# Side-chain replacements in a minibinder against an E2 ubiquitin-conjugating enzyme

The target was a plant E2 ubiquitin-conjugating enzyme: MTSSSTPRKGLSKIACNRLQKELVEWQVNPTAGFKHKVSDNLQRWVIEVNGASGTLYANDIYQLQVDFPEHYPMEAPQVIFLSPAPLHPHIYSNGHICLDILYDSWSPAMTVSSICISILSMLSSSTVKQRPADNDRYVKNCKNGRSPKETRWWFHDDKV

The starting design was a helical minibinder of 82 residues: MSEEFRRAFREARREFEERMEKLARLEVKFKNWVKNDPEAREEYSDEEVEEYWREAREDARRDYREDLREIREELREEERRQ

Here is the predicted structure of the unmutated complex.
């Protein structure tokens, strides 16, 4: 009898079927500027992102890691940049991405492809390469075990 | 029973209740999406949706029962040492 670590929650049947459909769609109509690295782990995707020409990120190549929850697509996947993350006012040094569709504005109609396009659009629209103003505070809170969903960085509460 | 075990039982219950609340919110979000999106409506029958959420809740209950069983086994083992 084998002694193994506690099993992680796998993907639901709906999540598996949806991700298989998205893989097929990606093969039939590849999203320009992105390359999905082949893996046997359906629950984690790694995607190469090529910075668009004519932007601050032209000729840059970055990597996104996408981790799918058990009930995808009812919940947004966790999406982060692998090191080194782009310098951008909405991308933290730990790779976390401040983009509303990854959190409160997530819709089950969204796909990995639409997420990738939105992230590239966010990158392409920037006129500066710098970290968010609160980068050090945010990253410190994440080392204390907090996630982007657990922080209040997107709540504009002017009260104390 | 020690405070460590009392805390473990309370945490298992809290996690279960949070998971059940999350499933309820996701079910509402999913059903609204299917109702309002023609492609989703064709992809998911009412029967498949009801079975999915029934199974999700039963999985949560099963996991909770397993958590309780594990805590009780640890408690029983600790009591044998005393």
């Amino acid at each position: 009898m084998t002694s193994s670590s506690t099993p992680r929650k796998g993907l639901s049947k709906i999540a598996c079927n949806r991700l298989q459909k998205e893989l097929v769609e990606w093969q039939v109509n590849p999203t320009a500027g992105f390359k999905h690295k082949v893996s046997d782990n359906l629950q984690r995707w790694v995607i190469e992102v090529n910075g668009a020409s004519g932007t601050l990120y032209a000729n840059d190549i970055y990597q996104l890691q996408v981790d799918f929850p058990e009930h995808y697509p009812m919940e947004a996947p966790q999406v982060i940049f692998l090191s080194p993350a782009p310098l951008h006012p909405h991308i933290y040094s730990n790779g976390h991405i401040c983009l509303d569709i990854l959190y409160d504005s997530w819709s089950p109609a969204m796909t990995v492809s639409s997420i990738c396009i939105s992230i590239l659009s966010m990158l392409s629209s920037s006129t500066v390469k710098q970290r968010p103003a609160d980068n050090d505070r945010y990253v410190k809170n994440c080392k204390n075990g907090r996630s982007p969903k657990e922080t209040r960085w997107w709540f504009h509460d002017d009260k104390v | 029973m020690s405070e460590e075990f009392r805390r473990a039982f309370r945490e298992a219950r809290r996690e279960f209740e949070e998971r059940m609340e999350k499933l309820a919110r996701l079910e509402v979000k999913f059903k609204n999406w299917v109702k309002n999106d023609p492609e989703a409506r064709e992809e998911y029958s009412d029967e498949e949706v009801e079975e999915y959420w029934r199974e999700a809740r039963e999985d949560a209950r099963r996991d909770y029962r397993e958590d309780l069983r594990e805590i009780r086994e640890e408690l029983r083992e600790e009591e044998r040492r005393q």

The site combined a nonpolar surface, formed by target Ile14 on a helix and Met74 and Pro108 in loops, with the polar Ser12 and His71 and the charged Lys9, Lys21, Glu70 and Glu75. The binder approached it mainly through helices 1 and 3. All structures and binding changes described here were computed, and none was measured in the laboratory.

(1) The first candidate carried Phe30→Tyr in helix 1, where phenylalanine lay against target Ile14 and Met74. This variant was predicted to keep about the same affinity, and the starting design was retained. Tyrosine met the same two residues, suggesting that its hydroxyl was tolerated but added little.

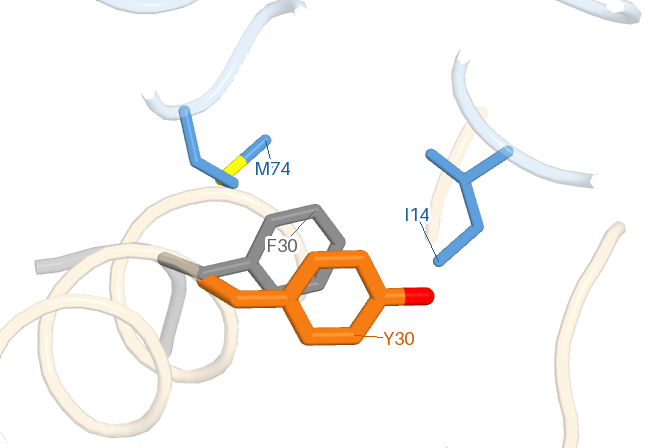
Phe30→Tyr beside target Ile14 and Met74, with the old side chain gray, the new one orange and target residues blue. Only one of the repeated predictions is pictured each time, with dashes for its possible hydrogen bonds; some don't hold up in repeat predictions, and the text doesn't count them.

(2) Phe30→Met/Asp37→Ser changed the same position along with a loop aspartate that grazed target Ala109. In silico, the pair raised affinity greatly, and it became the best design so far. Met30 still touched target Ile14 and Met74, Ser37 made no lasting contact, and binder Trp53 gained packing against target His71. Flexible methionine may have fitted better than a rigid ring, although the two replacements were not separated.

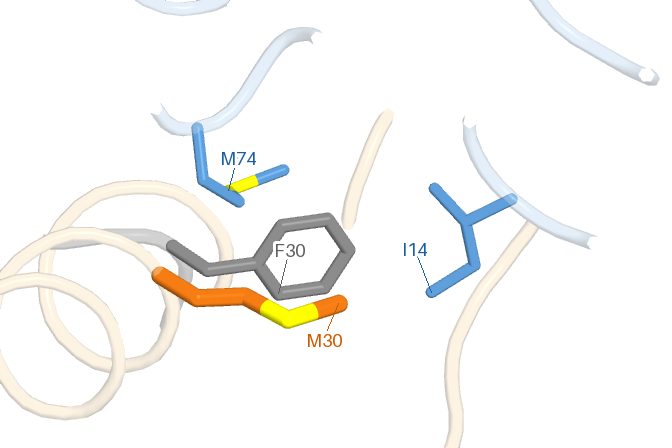
Phe30→Met with target Ile14 and Met74.

(3) Met20→Arg altered a helix 1 residue with no persistent target contact. Its computed effect on binding was neutral, and it was not kept. Arginine likewise found no partner on the target, which probably explained the indifference.

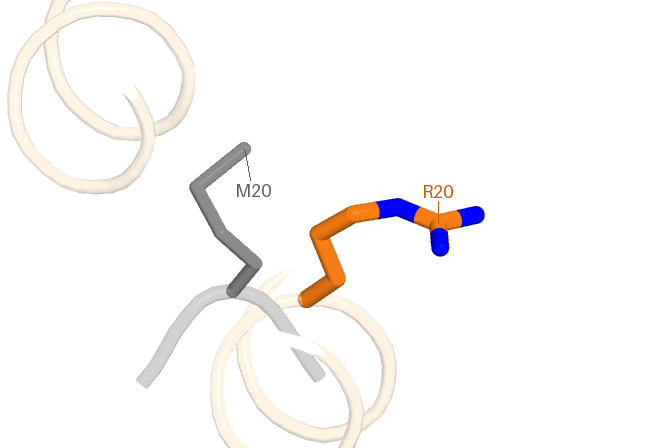
Met20→Arg, with no target residue near enough to show.

(4) Ala56→Arg/Arg72→Glu changed two helix 3 residues, of which Ala56 brushed target His71 and Arg72 did not engage the target. Incorporating them sharply reduced predicted affinity, and both were discarded. Arg56 packed against target His71, Glu72 made no contact, and binder Asp59 no longer lay near target Glu70. These contacts did not explain the loss, though a bulky residue at position 56 may have crowded the interface.

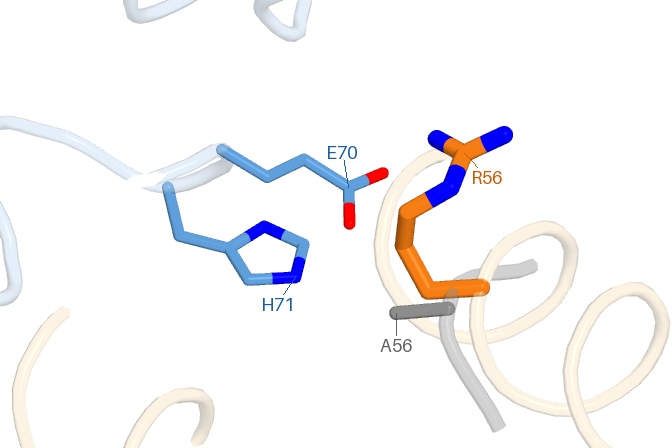
Ala56→Arg with target Glu70 and His71.

(5) Glu51→Arg/Asp59→Glu also lay in helix 3, where Glu51 had no steady partner and Asp59 sat near the similarly charged target Glu70. With these replacements, the modelled complex was about as tight as before, and neither was adopted. Arg51 stayed free of the target, while Glu59 presumably preserved any existing repulsion.

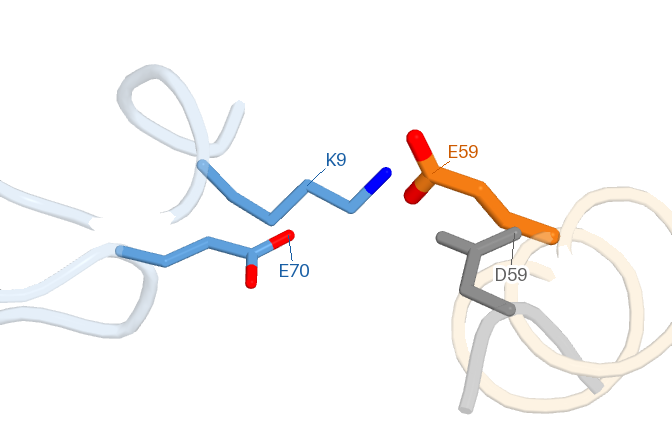
Asp59→Glu with target Lys9 and Glu70.

(6) Glu42→Lys reversed a charge in helix 2 at a position without sustained target contact. The calculations indicated that it was neutral toward complex formation, so Glu42 stayed. Lys42 formed no contact either. The binder shifted and its Asp59 left the vicinity of target Glu70, with no evident benefit.

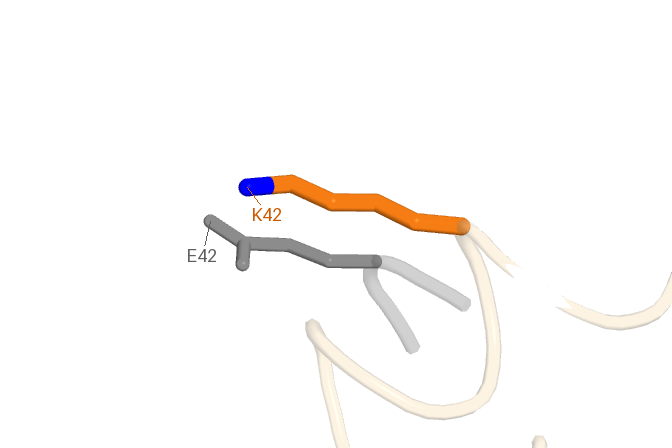
Glu42→Lys, with no target residue within drawing range.

(7) Leu26→His/Tyr44→Ile replaced a helix 1 leucine that rested on target His71, Met74 and Glu75, and a loop tyrosine that touched target Ile14. The variant was predicted to lose much affinity and was set aside. The binder adopted a different pose, with His26 only skimming target Tyr103 and Asp104, and Ile44 against target Ile14 and Met74. Polar histidine may have been a poor substitute for the leucine, but either replacement could have moved the binder.

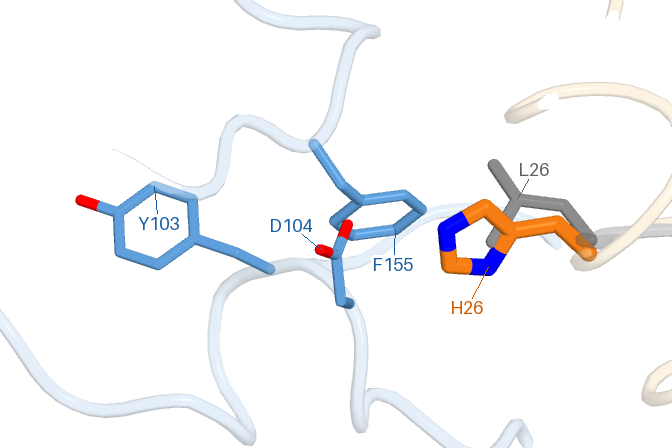
Leu26→His, with the old binder laid onto the new pose, near target Tyr103, Asp104 and Phe155.

(8) Leu26→Val/Glu43→Asp shortened both that leucine and a helix 2 glutamate that formed a salt bridge with target Lys21. In silico, affinity fell steeply, and the candidate was dropped. Asp43 kept the bridge, whereas Val26 retained target Met74 and Glu75 but lost His71. This suggested that the reach of leucine mattered, without excluding a cost from the shorter acid.

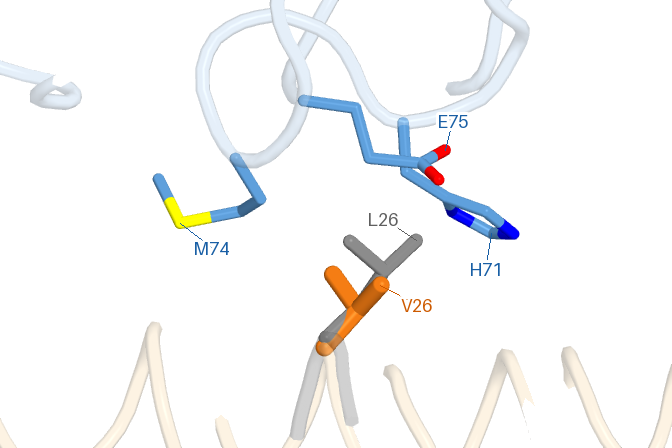
Leu26→Val with target His71, Met74 and Glu75.

(9) Tyr44→Phe/Tyr52→Lys replaced two tyrosines that touched target Ile14. Tyr52, in helix 3, also packed against and hydrogen-bonded to target Ser12 and His71. The computed effect on binding was strongly unfavorable, and both tyrosines stayed. Lys52 kept the hydrogen bonds but not the packing on Ser12, while Phe44 additionally reached target Pro73. As the pose shifted, binder Glu43 gained a bridge to target Arg18, but binder Lys29 and Asp63 lost target Pro108 and Lys9, respectively. Hydrogen bonds may have been unable to make up for the aromatic ring at position 52.

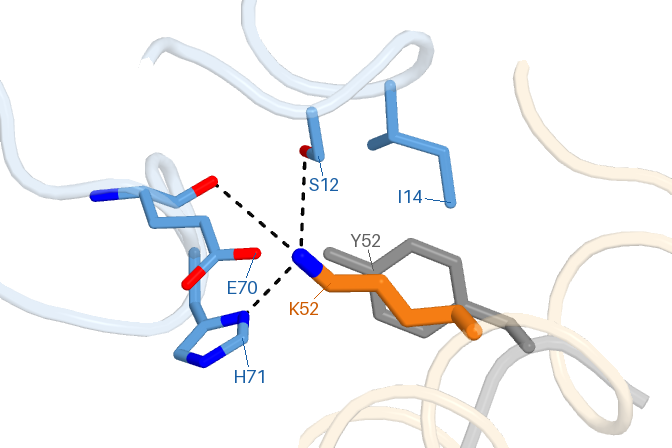
Tyr52→Lys with target Ser12, Ile14, Glu70 and His71.

(10) Ser37→Asp/Glu58→Arg restored the original loop aspartate and reversed a helix 3 charge. Neither outgoing residue had a steady target contact. Incorporating the pair boosted predicted affinity, making this the best design so far. Asp37 again grazed target Ala109 and Arg58 had no target partner, so the contacts left the gain unexplained. The result hinted that the serine had not been essential to candidate 2.

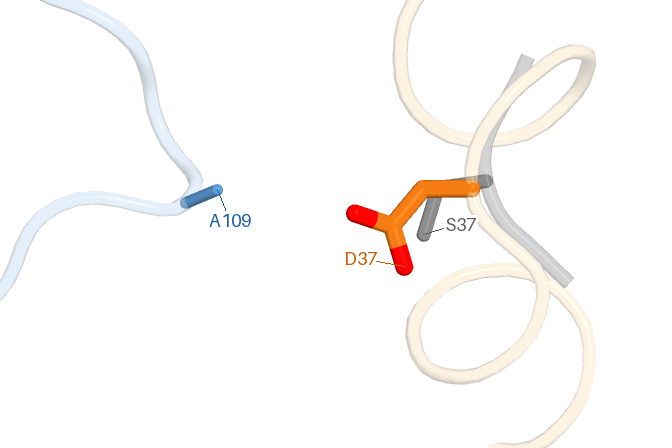
Ser37→Asp with target Ala109.

(11) Tyr52→Phe/Asp63→Trp, both in helix 3, removed the hydroxyl from the tyrosine that bonded to target Ser12 and His71, and replaced the aspartate paired with target Lys9. The modelled complex was essentially no different in strength, and the pair was not retained. Phe52 lost the hydrogen bonds but still packed against target Ser12, Ile14 and His71. Trp63 lay against target Thr6 and Arg8, with a backbone hydrogen bond to the latter. In the shifted pose, binder Arg19 and Asp67 bridged to target Glu70 and Arg8, respectively, while Leu26 lost target Met74. The ring at position 52 may have mattered more than its hydroxyl, unless the new contacts masked a loss.

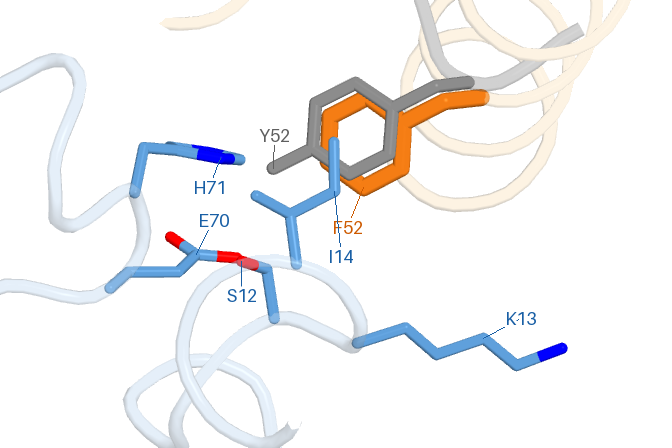
Tyr52→Phe with target Ser12, Lys13, Ile14, Glu70 and His71.

(12) Lys29→Val replaced a helix 1 lysine that touched target Pro108 and hydrogen-bonded to the backbone of target Met74. The calculations indicated that it favored complex formation, and it became the best design so far. Valine gave up the hydrogen bond but packed against both residues. A compact hydrophobic side chain probably suited this nonpolar patch better than a long, charged one.

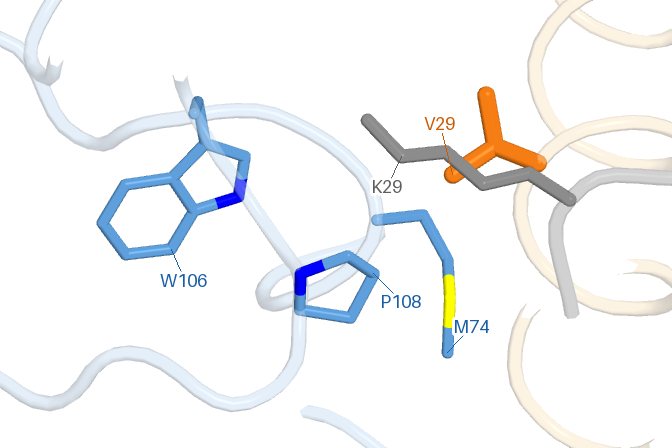
Lys29→Val with target Met74, Trp106 and Pro108.

(13) Leu23→Met/Asp37→Val changed a helix 1 leucine lying against target His71 and the loop aspartate near target Ala109. The variant was predicted to lose affinity and was not carried forward. Met23 scarcely reached His71, and Val37 had no lasting contact. Binder Lys22 gained packing on target Glu75, but Val29 and Trp53 both lost target Met74, so looser packing around His71 and Met74 was a plausible cause.

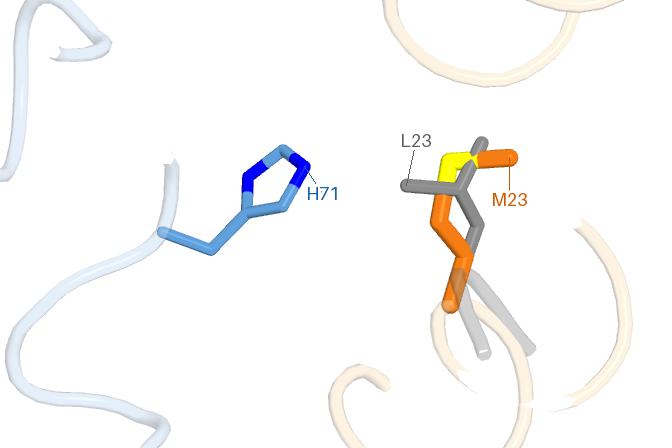
Leu23→Met with target His71.

(14) Leu23→Arg/Glu43→Lys put positive charges in place of the same leucine and the glutamate paired with target Lys21. In silico, affinity dropped markedly, and the pair was rejected. The pose shifted, Arg23 traded target His71 for a salt bridge with target Glu70, Lys43 had no partner, and binder Trp53 lost target Met74. The new bridge apparently could not offset the lost bridge and packing.

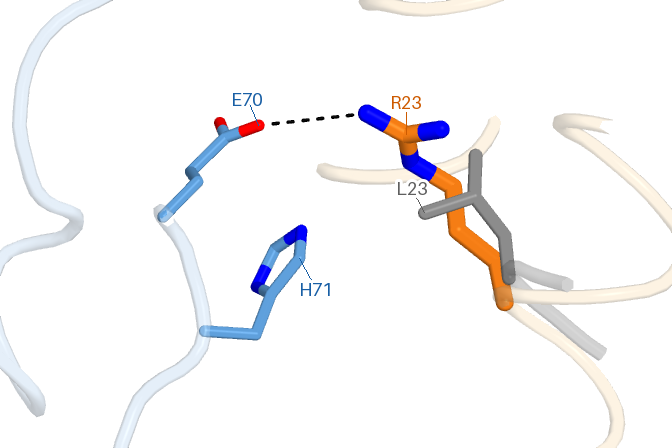
Leu23→Arg with target Glu70 and His71.

(15) Met30→Phe/Trp53→Phe replaced the methionine against target Ile14 and Met74 and the helix 3 tryptophan against target His71 and Met74. The computed effect on binding was unfavorable, and neither was kept. Phe30 held both contacts and binder Tyr52 gained target Met74, but Phe53 no longer engaged the target. The smaller ring probably fell short, although the reversion at position 30 may also have contributed.

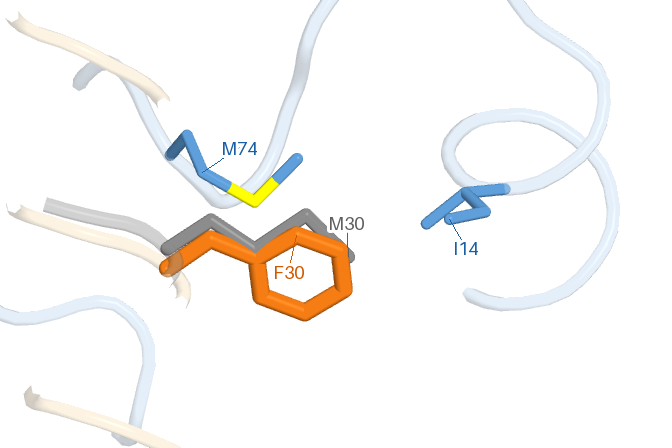
Met30→Phe with target Ile14 and Met74.

The best design overall was candidate 12, which differed from the start by Lys29→Val/Phe30→Met/Glu58→Arg and was predicted to bind far better, with a confidently modelled interface: MSEEFRRAFREARREFEERMEKLARLEVVMKNWVKNDPEAREEYSDEEVEEYWREARRDARRDYREDLREIREELREEERRQ

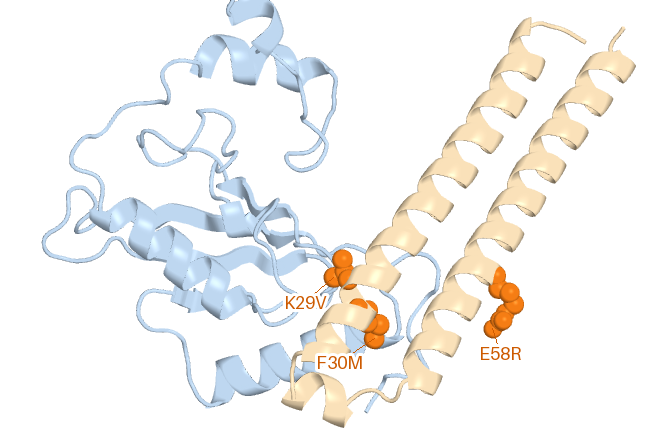
The final complex, with the target pale blue, the binder pale orange and side chains that differ from the start as orange spheres.

Taken together, the predictions favored close, largely nonpolar packing around target Ile14, His71, Met74 and Pro108. On binder helix 1, this meant leucines at 23 and 26 to reach His71, a compact hydrophobic residue at 29 and probably methionine at 30. Only the gain from Val29 was isolated by a single replacement. On helix 3, the preference appeared to be for an aromatic ring at 52, tryptophan at 53 and a small residue at 56. Binder Trp33, which was never varied, covered target Pro73, Met74 and Pro108, and binder Tyr44 met target Ile14. Salt bridges from binder Lys22 to target Glu75 and from binder Glu43 to target Lys21 completed the interface.

The predictions disfavored candidates that made position 26 shorter or polar, replaced Leu23, shrank Trp53, or placed a positive charge at 43, 52 or 56, although each of these cautions rested on paired replacements.